Edits to a nanobody modelled against a DinB family protein

The target was a DinB family protein from Actinomycetes, with this sequence: MASPGPVTRDLLETFDDVHSRTFACLDGLTDTEYLWEPVASCMTLRADTNGVFRADPRPAGDVRPAPFTTIAWRIWHIGADCLRGYGRFFEDESQSGDRHLWPGTATEGIQMLADDWSRFRNRVEALGDDRLLQPIGPRAGAYGHESYLLLALHALDEAAHHGAELGVLRDLYHHGFAA

The starting binder was a nanobody, numbered here sequentially along its chain: EVQLVESGGGLVQPGGSLRLSCAASGRTESINAMAWFRQAPGQEREFVAGINWYDGSTLYADSVRGRFTNSRDNSKNTLYLQMNSLRAEDTAVYYCAADEGTDGLFSFTEVGMDYWGQGTLVTVSS

In silico complex, binder last:
């Protein structure tokens, strides 16, 4: 196996730093805090009549102010919405399905995020610099001229951005925020 | 789960028009974007037209721009494709697809679609 190269190495090192900070931030998360609504009318996870939890969809229209979210929703957003969704663009095809399914407990939600994160990381590592710098190709339609590097950088941006939001939410919870 | 059902395909003469429909059912509140793709025999499936469900913005493949119009029913979860000035090269199975992601980047890509209909055949022939 050829070495992945310095671009891939540096990218993955940054992904690993973001991973470490995010999961340290989630240490000790309880189900109560996971589903805590800092303000009224948050986007969150909701159980259907069979007890299956799903993440709320984005509301239609230009709703202002934008709806706030629970920690659970943001964990889903990083995992299934972003990392799993972007993972489809690598050569491994995944089946379509209900991407809004997500565990209603903190422990299971964190584990599922870890699994989505690991899967995405492994796909980036497997490409290496040579393929990472190449176009995604026709399967990405209008984005086919964009590189796998752009895809990986976007995933990093989403993970870091929303990982930081988890930290802020936990700080608010810990300090007794009530709107 | 979302189910997509296409209808409106058929045989039409060159220069003619057809209107395709795609009715979405099930957990349709999660739909972020919908699109039409088509596949001619021996060809790869290609993007035709898409509409962002959030803001109504549309995108068209160059080969159909000016001839095809995407639209949606304000009261239902139904996507329409009005196809005018049809040509023999428009002959294909047309598929409806829906995307449940909340991130708009990479919209209207085949790989990014979460649900697909079974397709409806359009034949443009004398």
């Amino acid at each position: 196996m050829a070495s992945p190269g310095p671009v891939t190495r540096d990218l993955l090192e940054t992904f690993d730093d973001v991973h470490s900070r995010t999961f340290a931030c989630l240490d000790g998360l309880t189900d109560t805090e996971y589903l805590w609504e800092p303000v009224a009318s948050c986007m969150t996870l909701r159980a259907d009549t069979n007890g299956v939890f799903r993440a709320d969809p984005r509301p239609a229209g230009d709703v202002r102010p934008a709806p706030f979210t629970t920690i659970a929703w943001r964990i889903w957003h990083i995992g299934a919405d972003c990392l799993r969704g972007y993972g489809r663009f690598f050569e491994d095809e995944s089946q379509s399905g209900d991407r809004h399914l997500w565990p209603g407990t903190a422990t299971e939600g964190i584990q599922m995020l870890a699994d989505d994160w690991s899967r995405f990381r492994n796909r980036v590592e497997a490409l290496g610099d040579d393929r990472l710098l190449q176009p995604i190709g026709p399967r990405a339609g209008a984005y086919g001229h964009e590189s796998y590097l752009l895809l990986a950088l976007h995933a990093l941006d989403e993970a870091a951005h929303h990982g930081a939001e988890l930290g802020v939410l936990r700080d608010l919870y810990h300090h007794g925020f009530a709107a | 789960e979302v189910q997509l059902v296409e209808s409106g395909g058929g045989l039409v003469q060159p220069g003619g028009s057809l209107r395709l429909s795609c009715a979405a059912s099930g957990r349709t509140e999660s739909i972020n974007a919908m699109a039409w793709f088509r596949q001619a025999p021996g060809q790869e499936r290609e993007f035709v037209a898409g509409i962002n469900w959030y803001d109504g913005s549309t995108l068209y493949a160059d080969s159909v721009r000016g001839r095809f119009t995407n639209s949606r029913d304000n009261s239902k979860n139904t996507l329409y494709l009005q196809m005018n000035s049809l040509r023999a090269e428009d002959t294909a199975v047309y598929y409806c697809a829906a995307d449940e992601g909340t991130d708009g980047l990479f919209s209207f890509t085949e790989v990014g679609m979460d649900y697909w209909g079974q397709g409806t055949l359009v034949t443009v022939s004398s």

All structures and effects described here are predictions from a structural model and have not been verified by measurement.

The first mutant, T102E+T109A, had an unfavorable predicted effect on binding relative to the starting design, which remained the reference. In the binder's CDR3, Thr102 had hydrogen-bonded to target His77 and Asp81. Glu102 reached target Pro57 and Arg58 but gave up those side-chain bonds, and its negative charge may have suited the neighborhood of Asp81 poorly. Ala109, also in CDR3, lost the threonine's contact with target Tyr143.

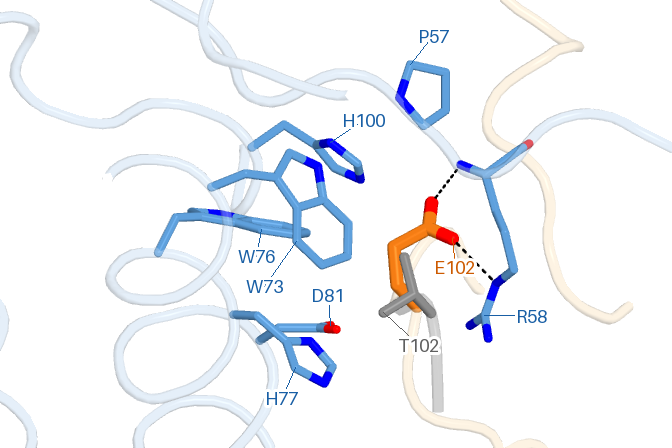
T102E near target Arg58, His77 and Asp81, with the old side chain in gray, the new one in orange and target residues in blue. In every panel, a dashed line is a polar contact in that particular model; the text goes by what most predictions agree on, which may be fewer bonds.

L105D+T109Q was predicted to impair binding severely, and the mutant could not be placed reliably on the target. Binder Leu105 had rested against target His154, and Thr109 against Phe89, Ala140 and Tyr143. A charge and a longer polar side chain may have been poor matches for these largely aromatic surfaces, although their effects could not be separated.

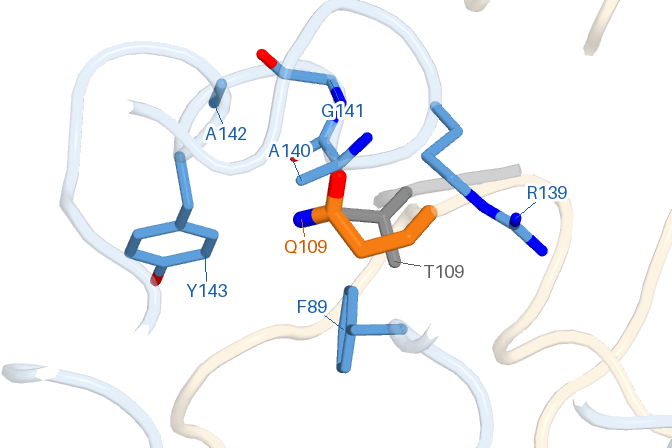
T109Q with target Phe89, Ala140 and Tyr143.

With G101D+G112A, both in CDR3, the complex was expected to be much looser than with the reference. Binder Gly101 had only grazed the target. Asp101 formed a salt bridge with target Arg88 but put a negative charge beside Asp81, and the binder's Asp99 lost its salt bridge to target Arg99. Ala112 kept the glycine's backbone hydrogen bond to Arg88, so the contacts pointed more toward position 101 as the cause.

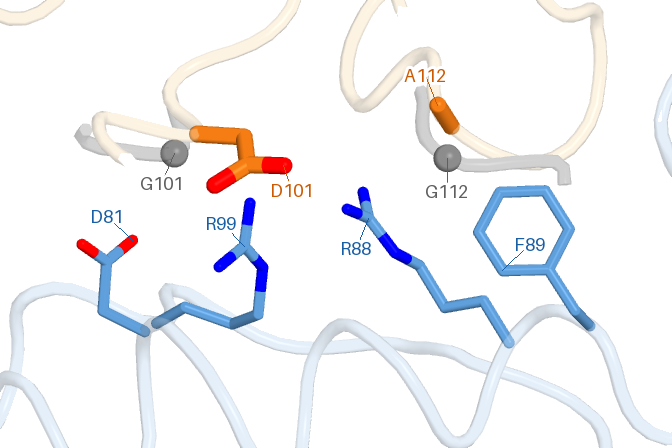
G101D+G112A with target Asp81, Arg88 and Arg99.

T102E+D103Y, benchmarked against the reference, ranked far lower for predicted binding and gave no dependable pose. It removed the side chains that had tied CDR3 to the target's helices: Thr102, bonded to target His77 and Asp81, and Asp103, bonded to target Tyr86 and His154. The larger replacements presumably could not reproduce this polar network.

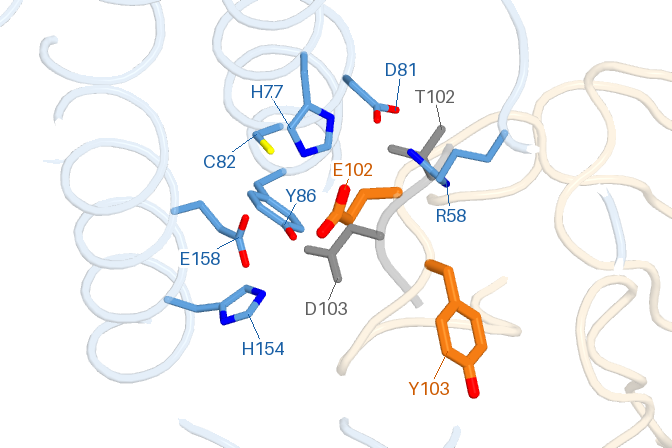
T102E+D103Y with target His77, Asp81, Tyr86 and His154.

For Y54N+D114Y, the predicted effect on binding was strongly unfavorable, again without a trustworthy pose. Tyr54 in the binder's CDR2 had lain against target Arg58, while Asp114 in CDR3 had formed salt bridges with target Arg88 and Arg99. A neutral tyrosine cannot balance those arginines, which offered a plausible explanation, although the loss of the ring at position 54 may have contributed.

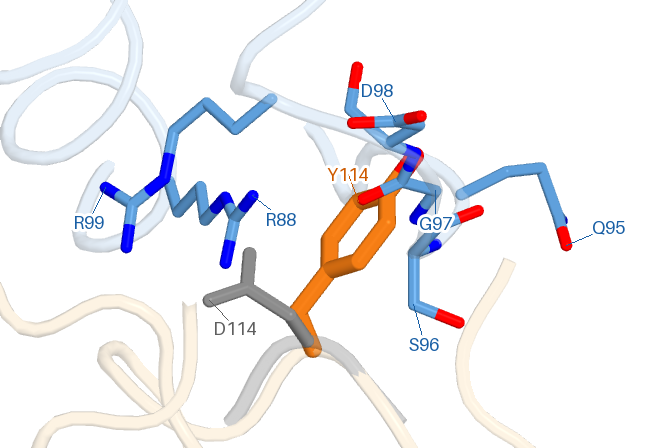
D114Y, with the mutant laid onto the reference pose, near target Arg88 and Arg99.

G104E+V111A was predicted to improve binding, and this mutant became the reference. Gly104 in the binder's CDR3 had made no lasting contact, whereas Glu104 formed a salt bridge with target Arg58. Ala111 gave up the valine's packing on target Arg88, stayed against Phe89 and Arg139, and added a hydrogen bond between its backbone and that of Arg139. Either edit could have supplied the gain.

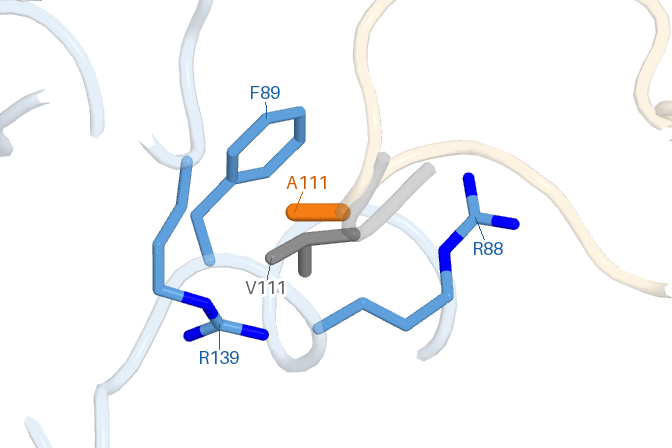
V111A with target Arg88, Phe89 and Arg139.

The binder bearing E104R+A111V was expected to form a looser complex than the new reference. Arg104 lost the salt bridge and found no stable partner, as might be expected of a positive side chain near target Arg58. Val111 recovered the packing on target Arg88 but lost the backbone bond to Arg139. Both of the preceding edits had thus been undone or replaced, leaving their separate contributions unresolved.

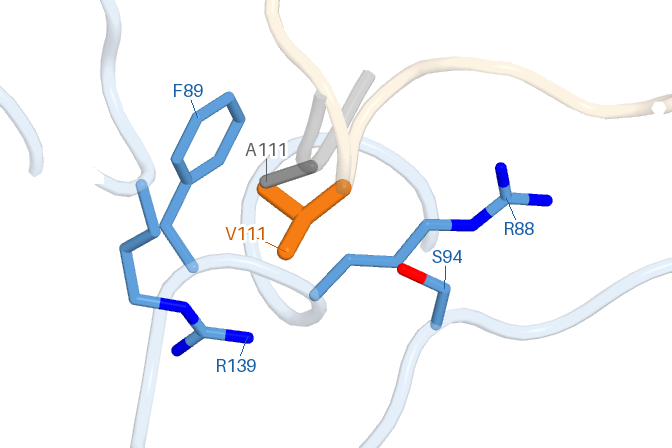
A111V with target Arg88, Phe89 and Arg139.

Y54A+D103H ranked below the reference for predicted binding. Binder Ala54 retained a backbone hydrogen bond to target Gly61 but lost the tyrosine's packing and hydrogen bond with Arg58. His103 still touched target Tyr86 without hydrogen-bonding to it. Removing the aspartate's charge from beside target Glu158 evidently did not make up for the losses.

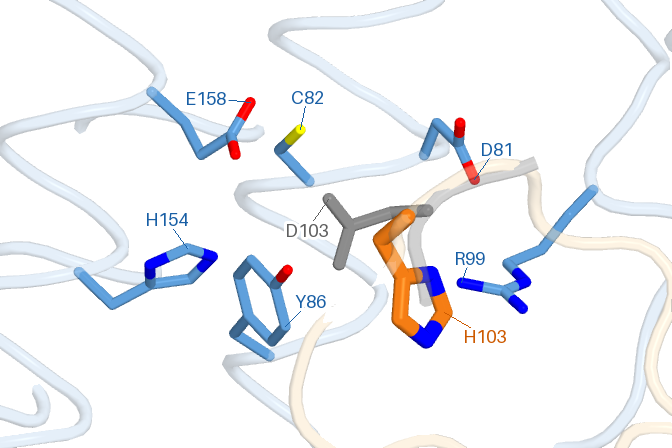
D103H with target Tyr86, His154 and Glu158.

R27Q+N32A, in the binder's CDR1, had an unfavorable predicted effect. Gln27 still lay against target Arg54 and avoided the like-charge pairing that Arg27 had made there, but it lost a salt bridge to target Asp48. Ala32 dropped the asparagine's marginal contact with target Arg58. The salt bridge may have been worth more than the repulsion cost.

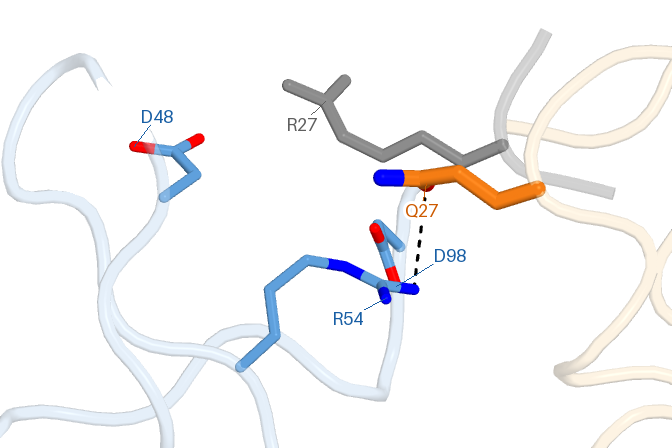
R27Q with target Asp48, Arg54 and Asp98.

Y54W+Y115N made no appreciable difference to predicted binding, and the reference was retained. Binder Trp54 lost the hydrogen bond to target Arg58 but kept the packing there and the backbone bond to Gly61, suggesting that another aromatic ring could serve beside the arginine. Tyr115, at the end of CDR3, had only brushed target Gly97 and Asp98, and Asn115 made no persistent contact.

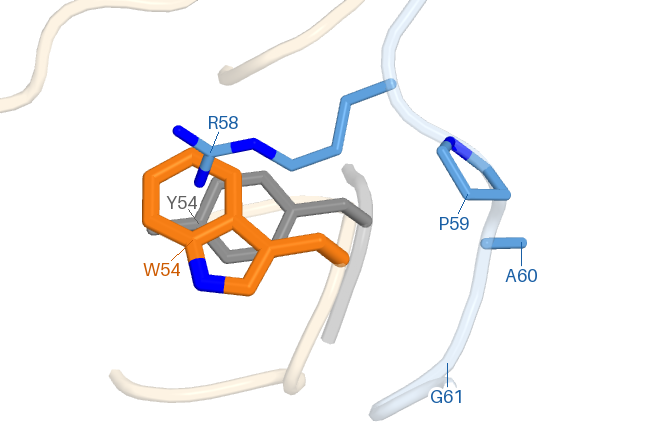
Y54W with target Arg58, Pro59 and Gly61.

With D103F+T109S, the modelled complex was likely looser than with the reference. Binder Phe103 spread across target Gly85, Tyr86 and Phe89 but could not hydrogen-bond to Tyr86 as the aspartate had. Ser109 stayed against target Phe89 and Ala140 while losing Tyr143. The added nonpolar contact at position 103 was apparently insufficient to offset these changes.

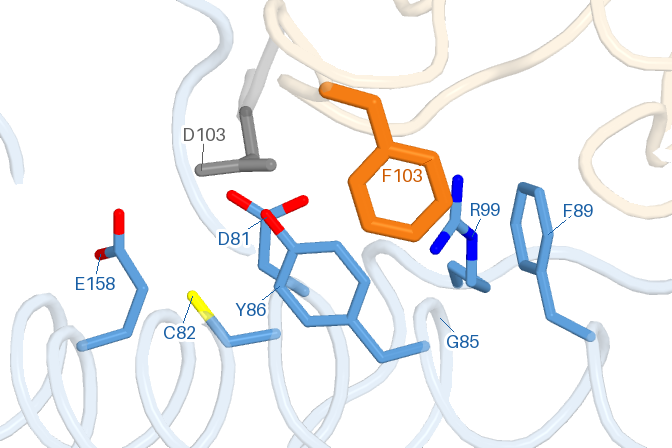
D103F with target Gly85, Tyr86 and Phe89.

E100K+E104Q ranked far below the reference for predicted binding, and no reliable pose emerged. Glu100 in the binder's CDR3 had hydrogen-bonded to the backbone of target Arg99 and lain against His100, while Glu104 had paired with target Arg58. Although Lys100 might have seemed a good partner for nearby target Asp98, the edits together removed negative charge from a loop facing several arginines, a likely source of the decline.

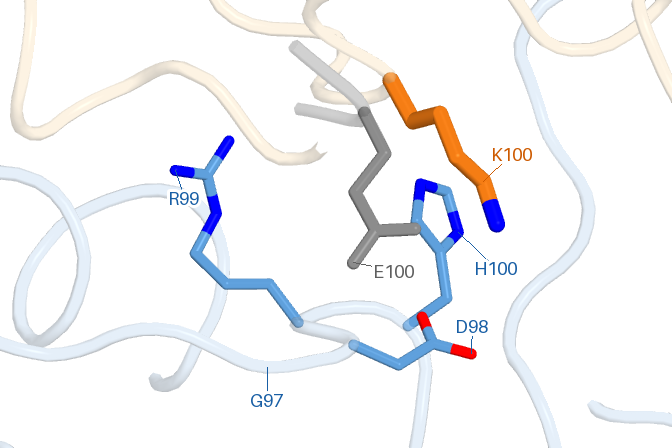
E100K with target Asp98, Arg99 and His100.

A111V+G112L had a favorable predicted effect on binding and was carried forward, with Glu104, as the reference. Binder Leu112 kept the glycine's backbone hydrogen bond to target Arg88, added one to Arg99, and packed against Phe89. Val111 exchanged its contacts with target Arg139 for packing and a backbone bond with Arg88. Since the earlier A111V mutant had fared worse, leucine covering the Phe89 ring was the more plausible source of the gain, though neither edit was tested alone. The result also suggested that losing glycine at position 112 had not been the main problem in G101D+G112A.

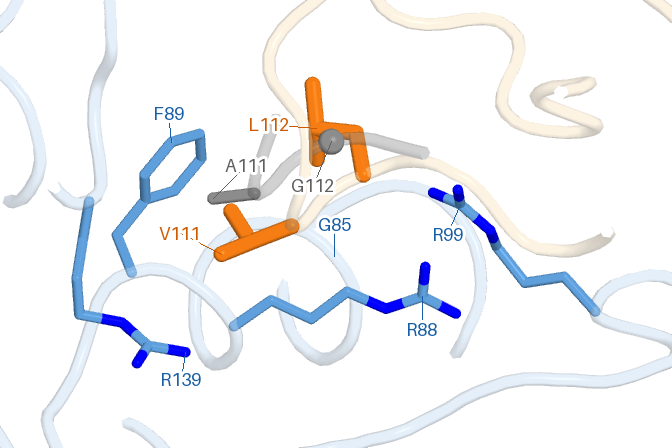
A111V+G112L with target Arg88, Phe89, Arg99 and Arg139.

S30T+L105R was predicted to leave binding about the same, and neither edit was kept. In the binder's CDR1, Thr30 packed against target His100, which the serine had scarcely reached. Arg105 stayed against target His154 and traded the leucine's contact with Tyr86 for a salt bridge with Glu146, while neighboring binder Phe106 exchanged several partners. Gains and losses may have cancelled, and position 105 appeared able to accept a long, positively charged side chain.

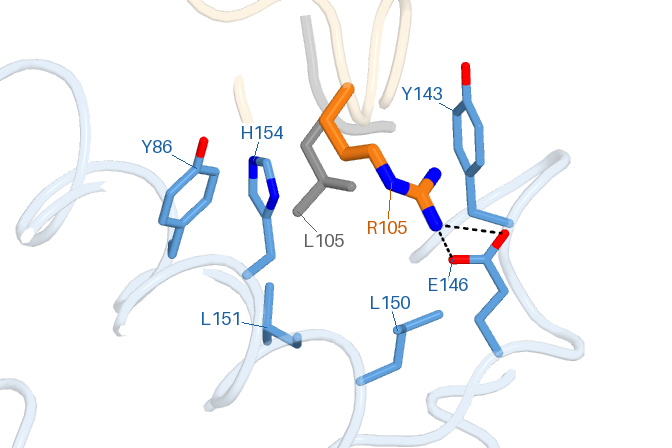
L105R with target Tyr86, Glu146 and His154.

The complex formed with D103Y+T109A was predicted to be looser than that of the reference. Binder Tyr103 packed against target Gly85, Tyr86 and Arg99 and hydrogen-bonded to Arg99, but it lost the aspartate's bonds to Tyr86 and His154. Ala109 touched the same target residues as the threonine, Phe89 and Ala140, so the lost hydrogen bonds at position 103 were the more evident explanation.

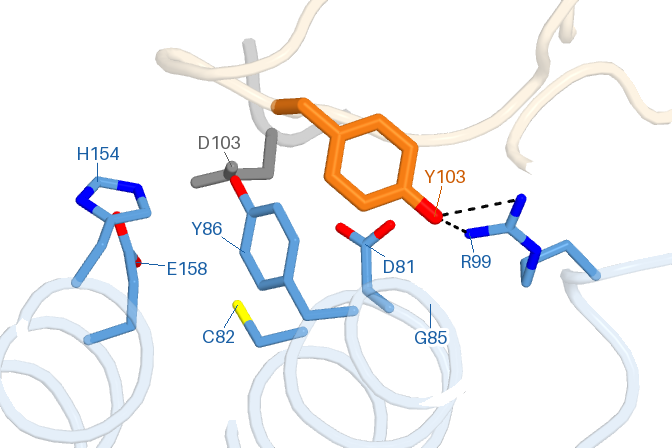
D103Y with target Tyr86, Arg99 and His154.

The best design overall differed from the start by G104E+G112L, position 111 having returned to valine. Its predicted binding was far better than that of the starting design, with moderate confidence in the modelled interface. Its sequence was: EVQLVESGGGLVQPGGSLRLSCAASGRTESINAMAWFRQAPGQEREFVAGINWYDGSTLYADSVRGRFTNSRDNSKNTLYLQMNSLRAEDTAVYYCAADEGTDELFSFTEVLMDYWGQGTLVTVSS

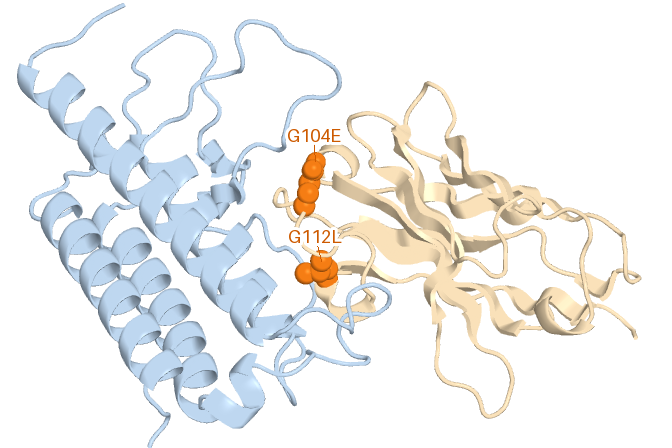
The whole final complex, with the target in pale blue, the binder in pale orange and side chains that differ from the start as orange spheres.

The predictions favored an interface carried mainly by CDR3, although the pairing of edits made each positional preference an inference. Acidic side chains suited the target's arginines, with binder Glu104 facing Arg58, Asp99 facing Arg99, Asp114 bridging Arg88 and Arg99, and Glu100 bonding to the backbone of Arg99. The target's helices appeared to prefer compact polar partners, namely Thr102 for His77 and Asp81, and Asp103 for Tyr86 and His154. Around target Phe89, the favored design supplied nonpolar packing from Phe106, which was never varied, and from Thr109, Val111 and Leu112. Leucine or arginine at binder position 105 served against target His154. Outside CDR3, the predictions favored keeping binder Arg27 and an aromatic ring at position 54 against target Arg58.

The predictions argued against acidic residues at binder positions 101 and 102, close to target Asp81, against aspartate at 105, and against rings at 103 even where they added contacts. Mutants that replaced Thr109 or removed the negative charge at 100, 104 or 114 were also consistently predicted to bind less well.